Engineer: The target is an HMA domain-containing protein from Thermotoga, possibly a single domain of it: MRRLNYFMLKGAKTEEDYKRVKEAIEKLDGVFKVDYEMAAEVVGVDYDDEKVSKEQIKSAVDSLGYTLII

The starting antibody Fv is: VH: QVQLQQSGPRLVRPSQTLSLTCAISGDSIDKQAYAWSWIRQSPSRGLEWLGRTFYFNRWLNDYAVSVKSRITVNPDTSRNQFTLQLNSVTPEDTALYYCARYPSPLNFNPEDAFHYWGQGTLVTVSS VL: QSALTQPASVSGSPGQSITISCTGTSSNIGAFDDVNWYQQHPDKAPKVLLYEVSKRQSGVSSRFSGSKSGNTASLTISGLQAEDQADYHCSSKASSRQRVFGGGTKLTVL

The predicted pose of the binder on its target:
Amino acid sequence: MRRLNYFMLKGAKTEEDYKRVKEAIEKLDGVFKVDYEMAAEVVGVDYDDEKVSKEQIKSAVDSLGYTLII
Amino acid sequence: QVQLQQSGPRLVRPSQTLSLTCAISGDSIDKQAYAWSWIRQSPSRGLEWLGRTFYFNRWLNDYAVSVKSRITVNPDTSRNQFTLQLNSVTPEDTALYYCARYPSPLNFNPEDAFHYWGQGTLVTVSS
Amino acid sequence: QSALTQPASVSGSPGQSITISCTGTSSNIGAFDDVNWYQQHPDKAPKVLLYEVSKRQSGVSSRFSGSKSGNTASLTISGLQAEDQADYHCSSKASSRQRVFGGGTKLTVL
């Protein structure tokens, strides 16, 4: 099923931090689109939940040293 | 049938505050899908993005660096409108001012998120 | 001085194709896939043609197409018609919190 979820992102402060997170999530198979809004501290992810789970998305982000709240 | 209707004075003296209002019909200002923006246009500088307000769990603002110290954009949910205040104006602030609805950066369904612009308000800053 | 550089004017004949360029930097067009193109006829507000580089707004003719390569976005109008004579503006996201415009291009259909 196609899902659009918004996740709070902690530990990222700069545009470059958010770009790193966006790129890391985009590499996962089943992700269609990623974007962010820094003022709200949010990352939006449009994905196929039969190919990638929100736990896998969180794992990719947390491995960069940030915390994605699922 | 979304419409943005602008109002406000067309002549402002230097050092005073420019104030414009954009009233929204056919939509609600607090929808998370949209950002509510002010843009101006002058012969010398073309189109210039000034700032926006948008609602994502709370009201948020972003302002162009060039005007950040002088600008305020305020939502008014009870009247379904938003305003521009630009302080300490000079003749270089003379321009045609537009309000606009933009898709928010987190609107992933862009086929439903049309850009709408108000009719424009020519504001002259002169003594 | 605009953050994005567009040619001041472009011309073409009915039936021809033309391309309008919009050049920015690695911090705006190069960093984001968020380029809009607007058409503006005299005394009217701008009308969006394309968003997110290449996506057409509903009701916009398929004669309008968009692309980008590196720091340059392009609007292509095929099959030029007299009604295409207008000003064309590009804009791009320049950060999560900033948007910038080009200086505009006047298209003349001869």

Where do they meet?

Analyst: All structures and outcomes here are computed predictions, not measurements. Numbering is sequential along each chain; H: and L: mark the antibody's heavy and light chains, and unprefixed residues are the target's.

CDR-H3 lies against the target's strands, with H:Leu106 on Tyr6 and Asp35 through Glu37, and H:Phe108 on a patch including Leu4, Lys33 and Gly44. In CDR-H2, H:Arg52 forms a salt bridge with Glu37, while H:Leu60 rests on the helical Ala39 and Ala40.

Engineer: What's the verdict on valine in place of H:Leu60, phenylalanine in place of H:Leu106 and glycine in place of L:Ala31?

Analyst: Unfavourable, with weaker predicted binding. The mutant has no reliable pose, so the fate of the leucines' contacts is unknown, and no single edit can be blamed.

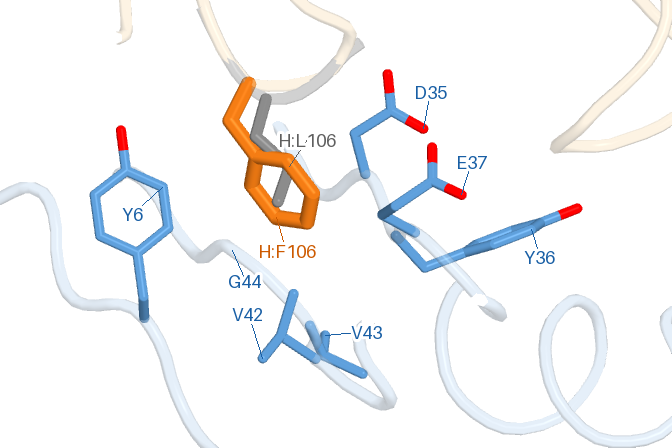
Phenylalanine in place of H:Leu106 near Tyr6 and Glu37, with the old side chain gray, the new orange and target residues blue. Throughout, dashed lines are the polar contacts of just the one model drawn; the description keeps to bonds found in a majority of the models.

Engineer: Do threonine in place of H:Ala35 and serine in place of H:Ala113 make a better or worse binder?

Analyst: A far better one, as predicted, and this becomes the current lead. Neither position, in CDR-H1 and CDR-H3 respectively, steadily touches the target before or after. Elsewhere, L:Ala31 gains a backbone hydrogen bond to Lys19, L:Phe32 meets Glu15 and L:Arg97 meets Ala39, while H:Arg58 loses its bond to Ala39. The pair may act indirectly, by adjusting the loops.

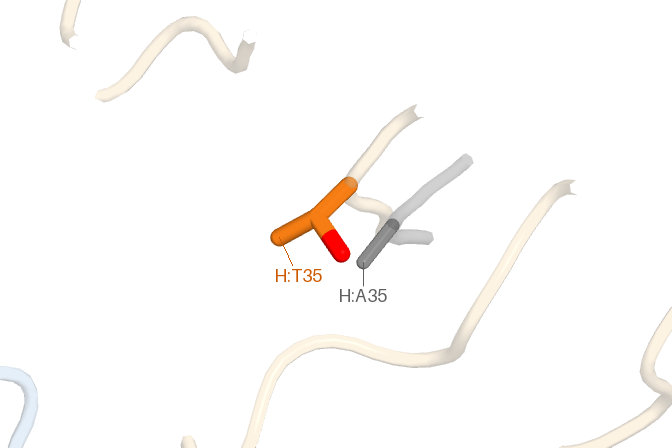
Threonine in place of H:Ala35, with no target residue close enough to draw.

Engineer: With glycine in place of L:Ser96, is the mutant stronger or weaker than the current lead?

Analyst: Neither; it is predicted about on par, and serine stays. This CDR-L3 serine hydrogen-bonds to Glu15 through backbone and side chain and touches Met38. Glycine keeps none of that, suggesting those contacts are dispensable.

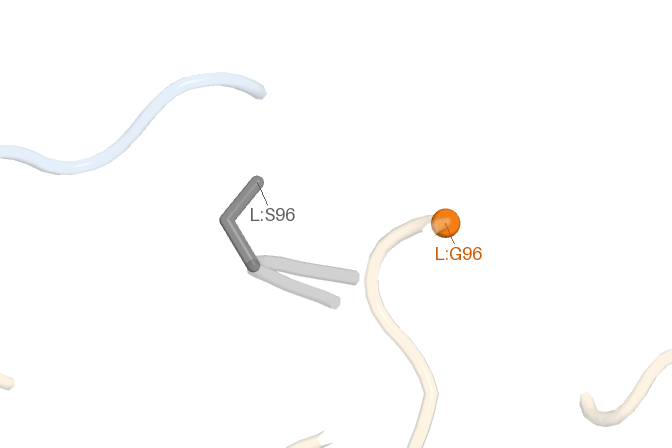
Glycine in place of L:Ser96, with the old binder overlaid on the new pose and no target residue within drawing range.

Engineer: How does histidine in place of H:Pro105, with leucine in place of H:Phe108, rank?

Analyst: Below the current lead in predicted binding. Histidine touches Asp35 where proline touches Glu37, and leucine loses the ring's contacts with Val34 and Asp35. Poorer coverage of the strands may contribute, but the edits aren't separated.

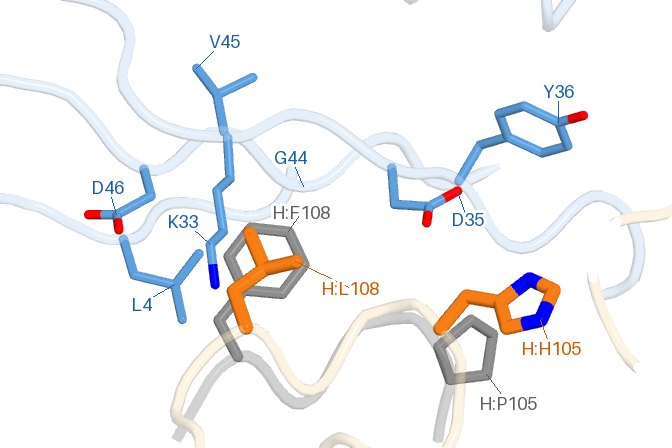
Leucine in place of H:Phe108 and histidine in place of H:Pro105, near Leu4, Lys33 and Asp35.

Engineer: Is isoleucine in place of H:Phe56 likely to harm binding?

Analyst: No, it is predicted neutral, and isn't kept. This CDR-H2 position retains Ala40 and Val42 and trades Tyr6 for Glu37, so a nonaromatic hydrophobic side chain seems adequate.

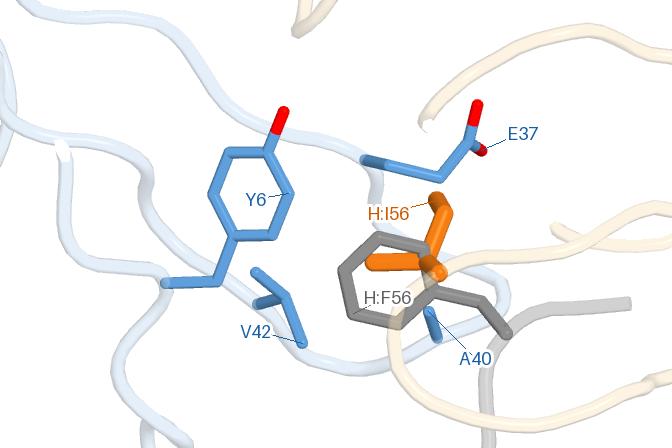
Isoleucine in place of H:Phe56, near Tyr6, Glu37, Ala40 and Val42.

Engineer: Would one anticipate weaker binding with histidine in place of H:Pro105, isoleucine in place of H:Leu106 and methionine in place of L:Ser96?

Analyst: Yes, far weaker binding is expected. The original residues engage Glu37, Tyr6 and Glu15, but the mutant can't be placed with confidence, so contacts offer no explanation.

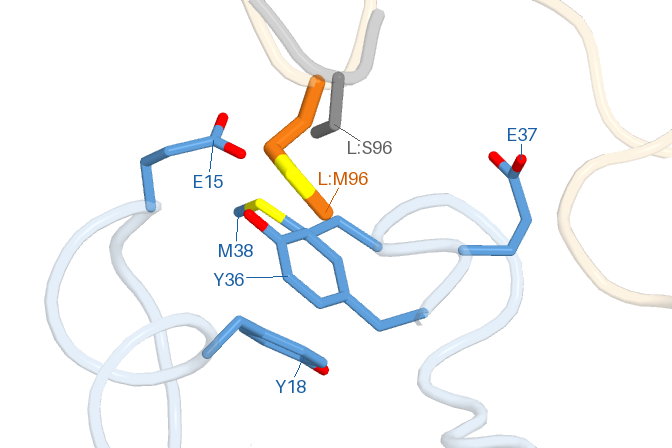
Methionine in place of L:Ser96, overlaid on the earlier design's pose near Glu15, Tyr36 and Met38.

Engineer: What's the verdict on isoleucine in place of H:Phe54 and phenylalanine in place of H:Leu106?

Analyst: Unfavourable, with much weaker predicted binding. H:Phe54 in CDR-H2 lies against Glu37 and Ala39, whereas isoleucine only grazes Glu37. The new ring reaches further, to Asp35, Val43 and Gly44, but H:Arg52 loses its Glu37 salt bridge as L:Lys93 gains one. Either edit could be disturbing the fit around Glu37.

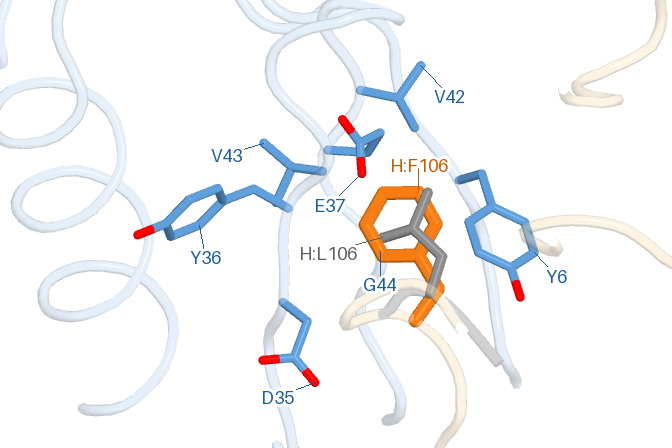
Phenylalanine in place of H:Leu106, near Tyr6, Asp35, Glu37 and Val42.

Engineer: Does aspartate in place of H:Phe108 make a better or worse binder?

Analyst: A far worse one, by prediction, with no dependable pose. A short carboxylate probably can't replace the ring's packing, and may be repelled by Asp35 and Asp46.

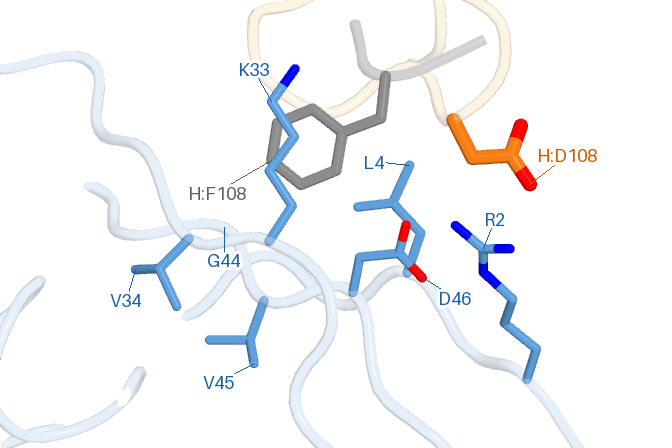
Aspartate in place of H:Phe108, near Leu4, Lys33 and Asp46.

Engineer: Is binding stronger or weaker with glutamine in place of H:Thr35 and aspartate in place of H:Pro110?

Analyst: Much weaker, as modelled. Neither position holds a steady contact in either design, yet H:Leu106 loses its backbone hydrogen bond to Tyr6 and its packing against Val42. A change in CDR-H3's shape is a plausible cause.

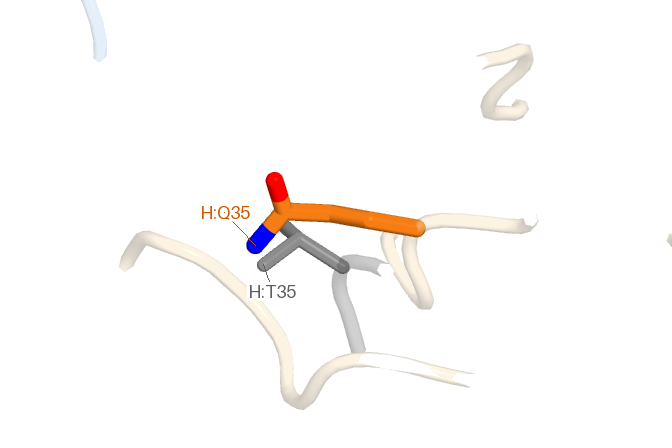
Glutamine in place of H:Thr35, with no target residue near enough to show.

Engineer: How does tyrosine in place of H:Asp112 rank?

Analyst: Above the current lead in predicted binding, so it takes over. The CDR-H3 aspartate has no stable contact, and tyrosine merely brushes Lys33, which hardly explains the gain.

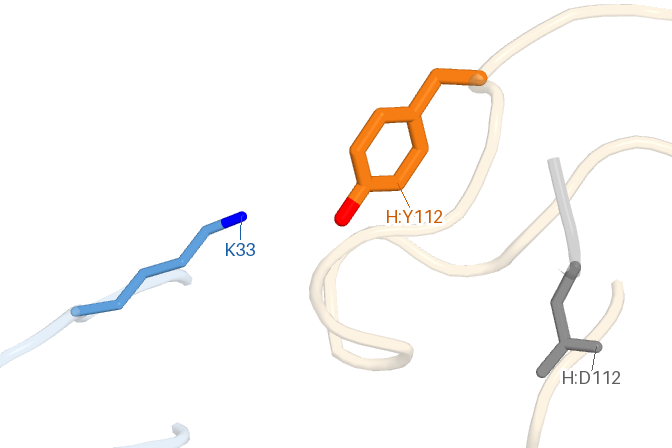
Tyrosine in place of H:Asp112 near Lys33, with the old binder overlaid on the new pose.

Engineer: Are tyrosine in place of H:Phe108 and asparagine in place of L:Ser96 likely to be harmful?

Analyst: Yes, the predicted harm is large. Tyrosine retains only Leu4 from phenylalanine's patch, and asparagine only the backbone bond to Glu15. The added hydroxyl may fit poorly, though either edit could be responsible.

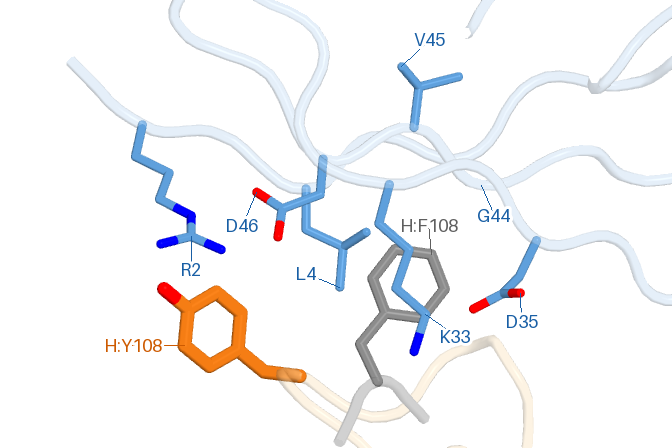
Tyrosine in place of H:Phe108, near Leu4, Lys33 and Asp46.

Engineer: Would one anticipate weaker binding from methionine in place of L:Ser96 alone?

Analyst: Yes, far weaker binding is expected. Methionine lies against Glu15 and Tyr36 without serine's hydrogen bonds. Since glycine loses those harmlessly, bulk is the likelier problem.

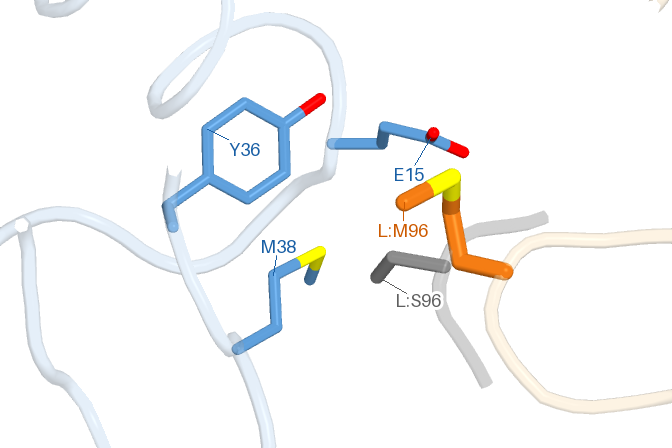
Methionine in place of L:Ser96, near Glu15, Tyr36 and Met38.

Engineer: What's the verdict on glutamate in place of H:Asn109 and phenylalanine in place of L:Ser96?

Analyst: Unfavourable; predicted binding drops sharply. Glutamate loses asparagine's faint contact with Lys33, and phenylalanine touches Glu15 and Met38 without hydrogen bonding. Crowding at L:96 would fit, but glutamate may contribute.

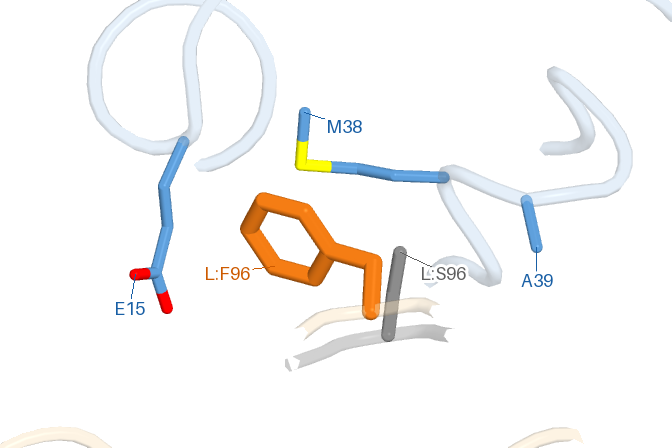
Phenylalanine in place of L:Ser96 near Glu15, Met38 and Ala39, with the old binder overlaid on the new pose.

Engineer: Does tryptophan in place of L:Ser96 make a better or worse binder?

Analyst: A far worse one in the predictions. Tryptophan keeps Met38 but loses Glu15, and the pose shifts, suggesting too little room for the ring.

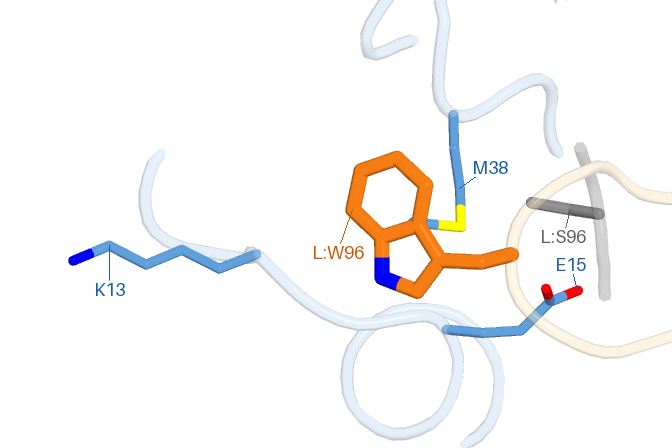
Tryptophan in place of L:Ser96 near Lys13, Glu15 and Met38, with the old binder overlaid on the new pose.

Engineer: Is the mutant stronger or weaker with aspartate in place of H:Ala33 and glycine in place of L:Ala31?

Analyst: Neither; predicted binding is comparable, so the current lead stands. H:33 in CDR-H1 still has no steady contact. In CDR-L1, glycine turns a marginal touch on Lys19 into a backbone hydrogen bond, without evident benefit.

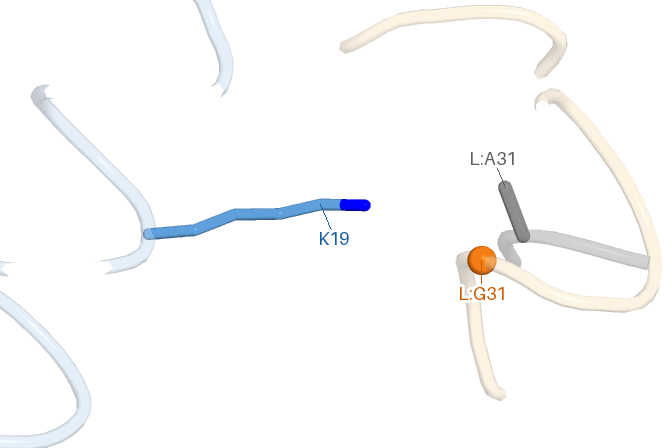
Glycine in place of L:Ala31, near Lys19.

Engineer: How does a mutant rank with leucine in place of H:Arg58, asparagine in place of H:Pro105 and isoleucine in place of L:Arg97?

Analyst: Above the current lead in predicted binding, and all three edits carry forward. Where proline only skims the strand, asparagine packs against Asp35 and Glu37, hydrogen-bonds to Tyr36's backbone and bonds to Glu37 through its own backbone. H:Ser104 also gains a hydrogen bond to Glu37. Both arginines' contacts around Ala39 disappear. The new polar network may explain the gain, though asparagine isn't tested alone.

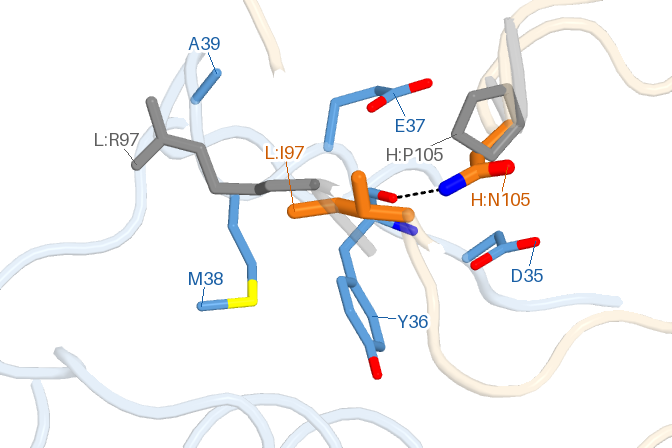
Asparagine in place of H:Pro105 and isoleucine in place of L:Arg97, with Asp35 through Ala39.

Engineer: Is methionine in place of H:Phe108 likely to be harmful?

Analyst: Yes, it is predicted to be very harmful. Methionine keeps much of the patch but loses Val45 and Asp46. A flexible chain seems a poor substitute for a flat ring on these strands.

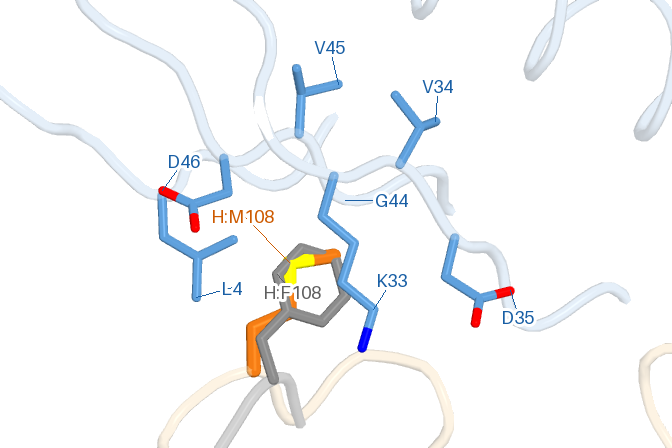
Methionine in place of H:Phe108, near Leu4, Lys33, Val45 and Asp46.

Engineer: Would one anticipate weaker binding with lysine in place of H:Arg52, histidine in place of H:Asn105 and tryptophan in place of H:Leu106?

Analyst: Yes, much weaker binding is expected. The original residues all engage Glu37, but without a trustworthy pose the loss can't be traced to any one.

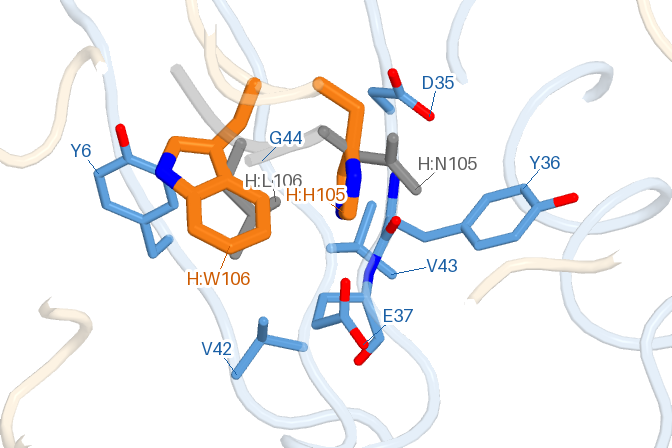
Tryptophan in place of H:Leu106 and histidine in place of H:Asn105, near Tyr6, Tyr36 and Glu37.

Engineer: Which design comes out best?

Analyst: The one carrying H:Thr35, H:Leu58, H:Asn105, H:Tyr112, H:Ser113 and L:Ile97. It is predicted to bind far better than the start, with a confidently modelled interface: VH: QVQLQQSGPRLVRPSQTLSLTCAISGDSIDKQAYTWSWIRQSPSRGLEWLGRTFYFNLWLNDYAVSVKSRITVNPDTSRNQFTLQLNSVTPEDTALYYCARYPSNLNFNPEYSFHYWGQGTLVTVSS VL: QSALTQPASVSGSPGQSITISCTGTSSNIGAFDDVNWYQQHPDKAPKVLLYEVSKRQSGVSSRFSGSKSGNTASLTISGLQAEDQADYHCSSKASSIQRVFGGGTKLTVL

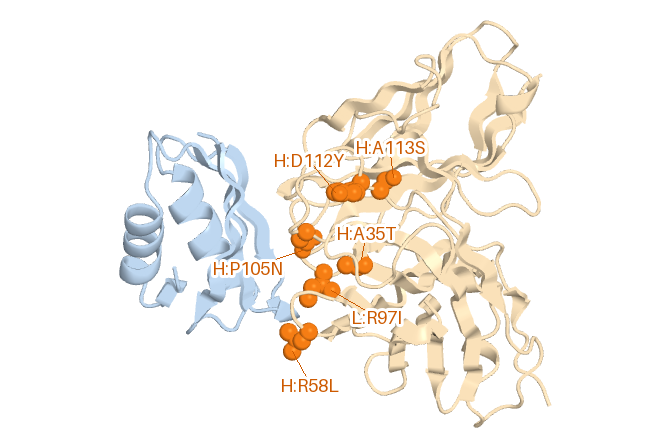
The whole final complex, with the target pale blue, the binder pale orange and side chains that differ from the start as orange spheres.

Engineer: What does this target want from a binder?

Analyst: The predictions favour phenylalanine at H:108, covering the strands around Leu4, Lys33 and Gly44. They favour leucine at H:106 against Tyr6, although its replacements all come with other edits. Around Glu37, the preferred arrangement combines H:Arg52's positive charge, H:Phe54's ring and hydrogen bonds from H:Ser104 and H:Asn105. H:56 accepts phenylalanine or isoleucine, and L:96 suits something small, serine or glycine. Positions with little direct contact matter too: tyrosine is favoured at H:112, as are H:Thr35 and H:Ser113 together.

The predictions argue against bulk at L:96 and charged or flexible replacements at H:108. They also caution, from combined edits only, against histidine at H:105, aromatics at H:106 and tyrosine at H:108.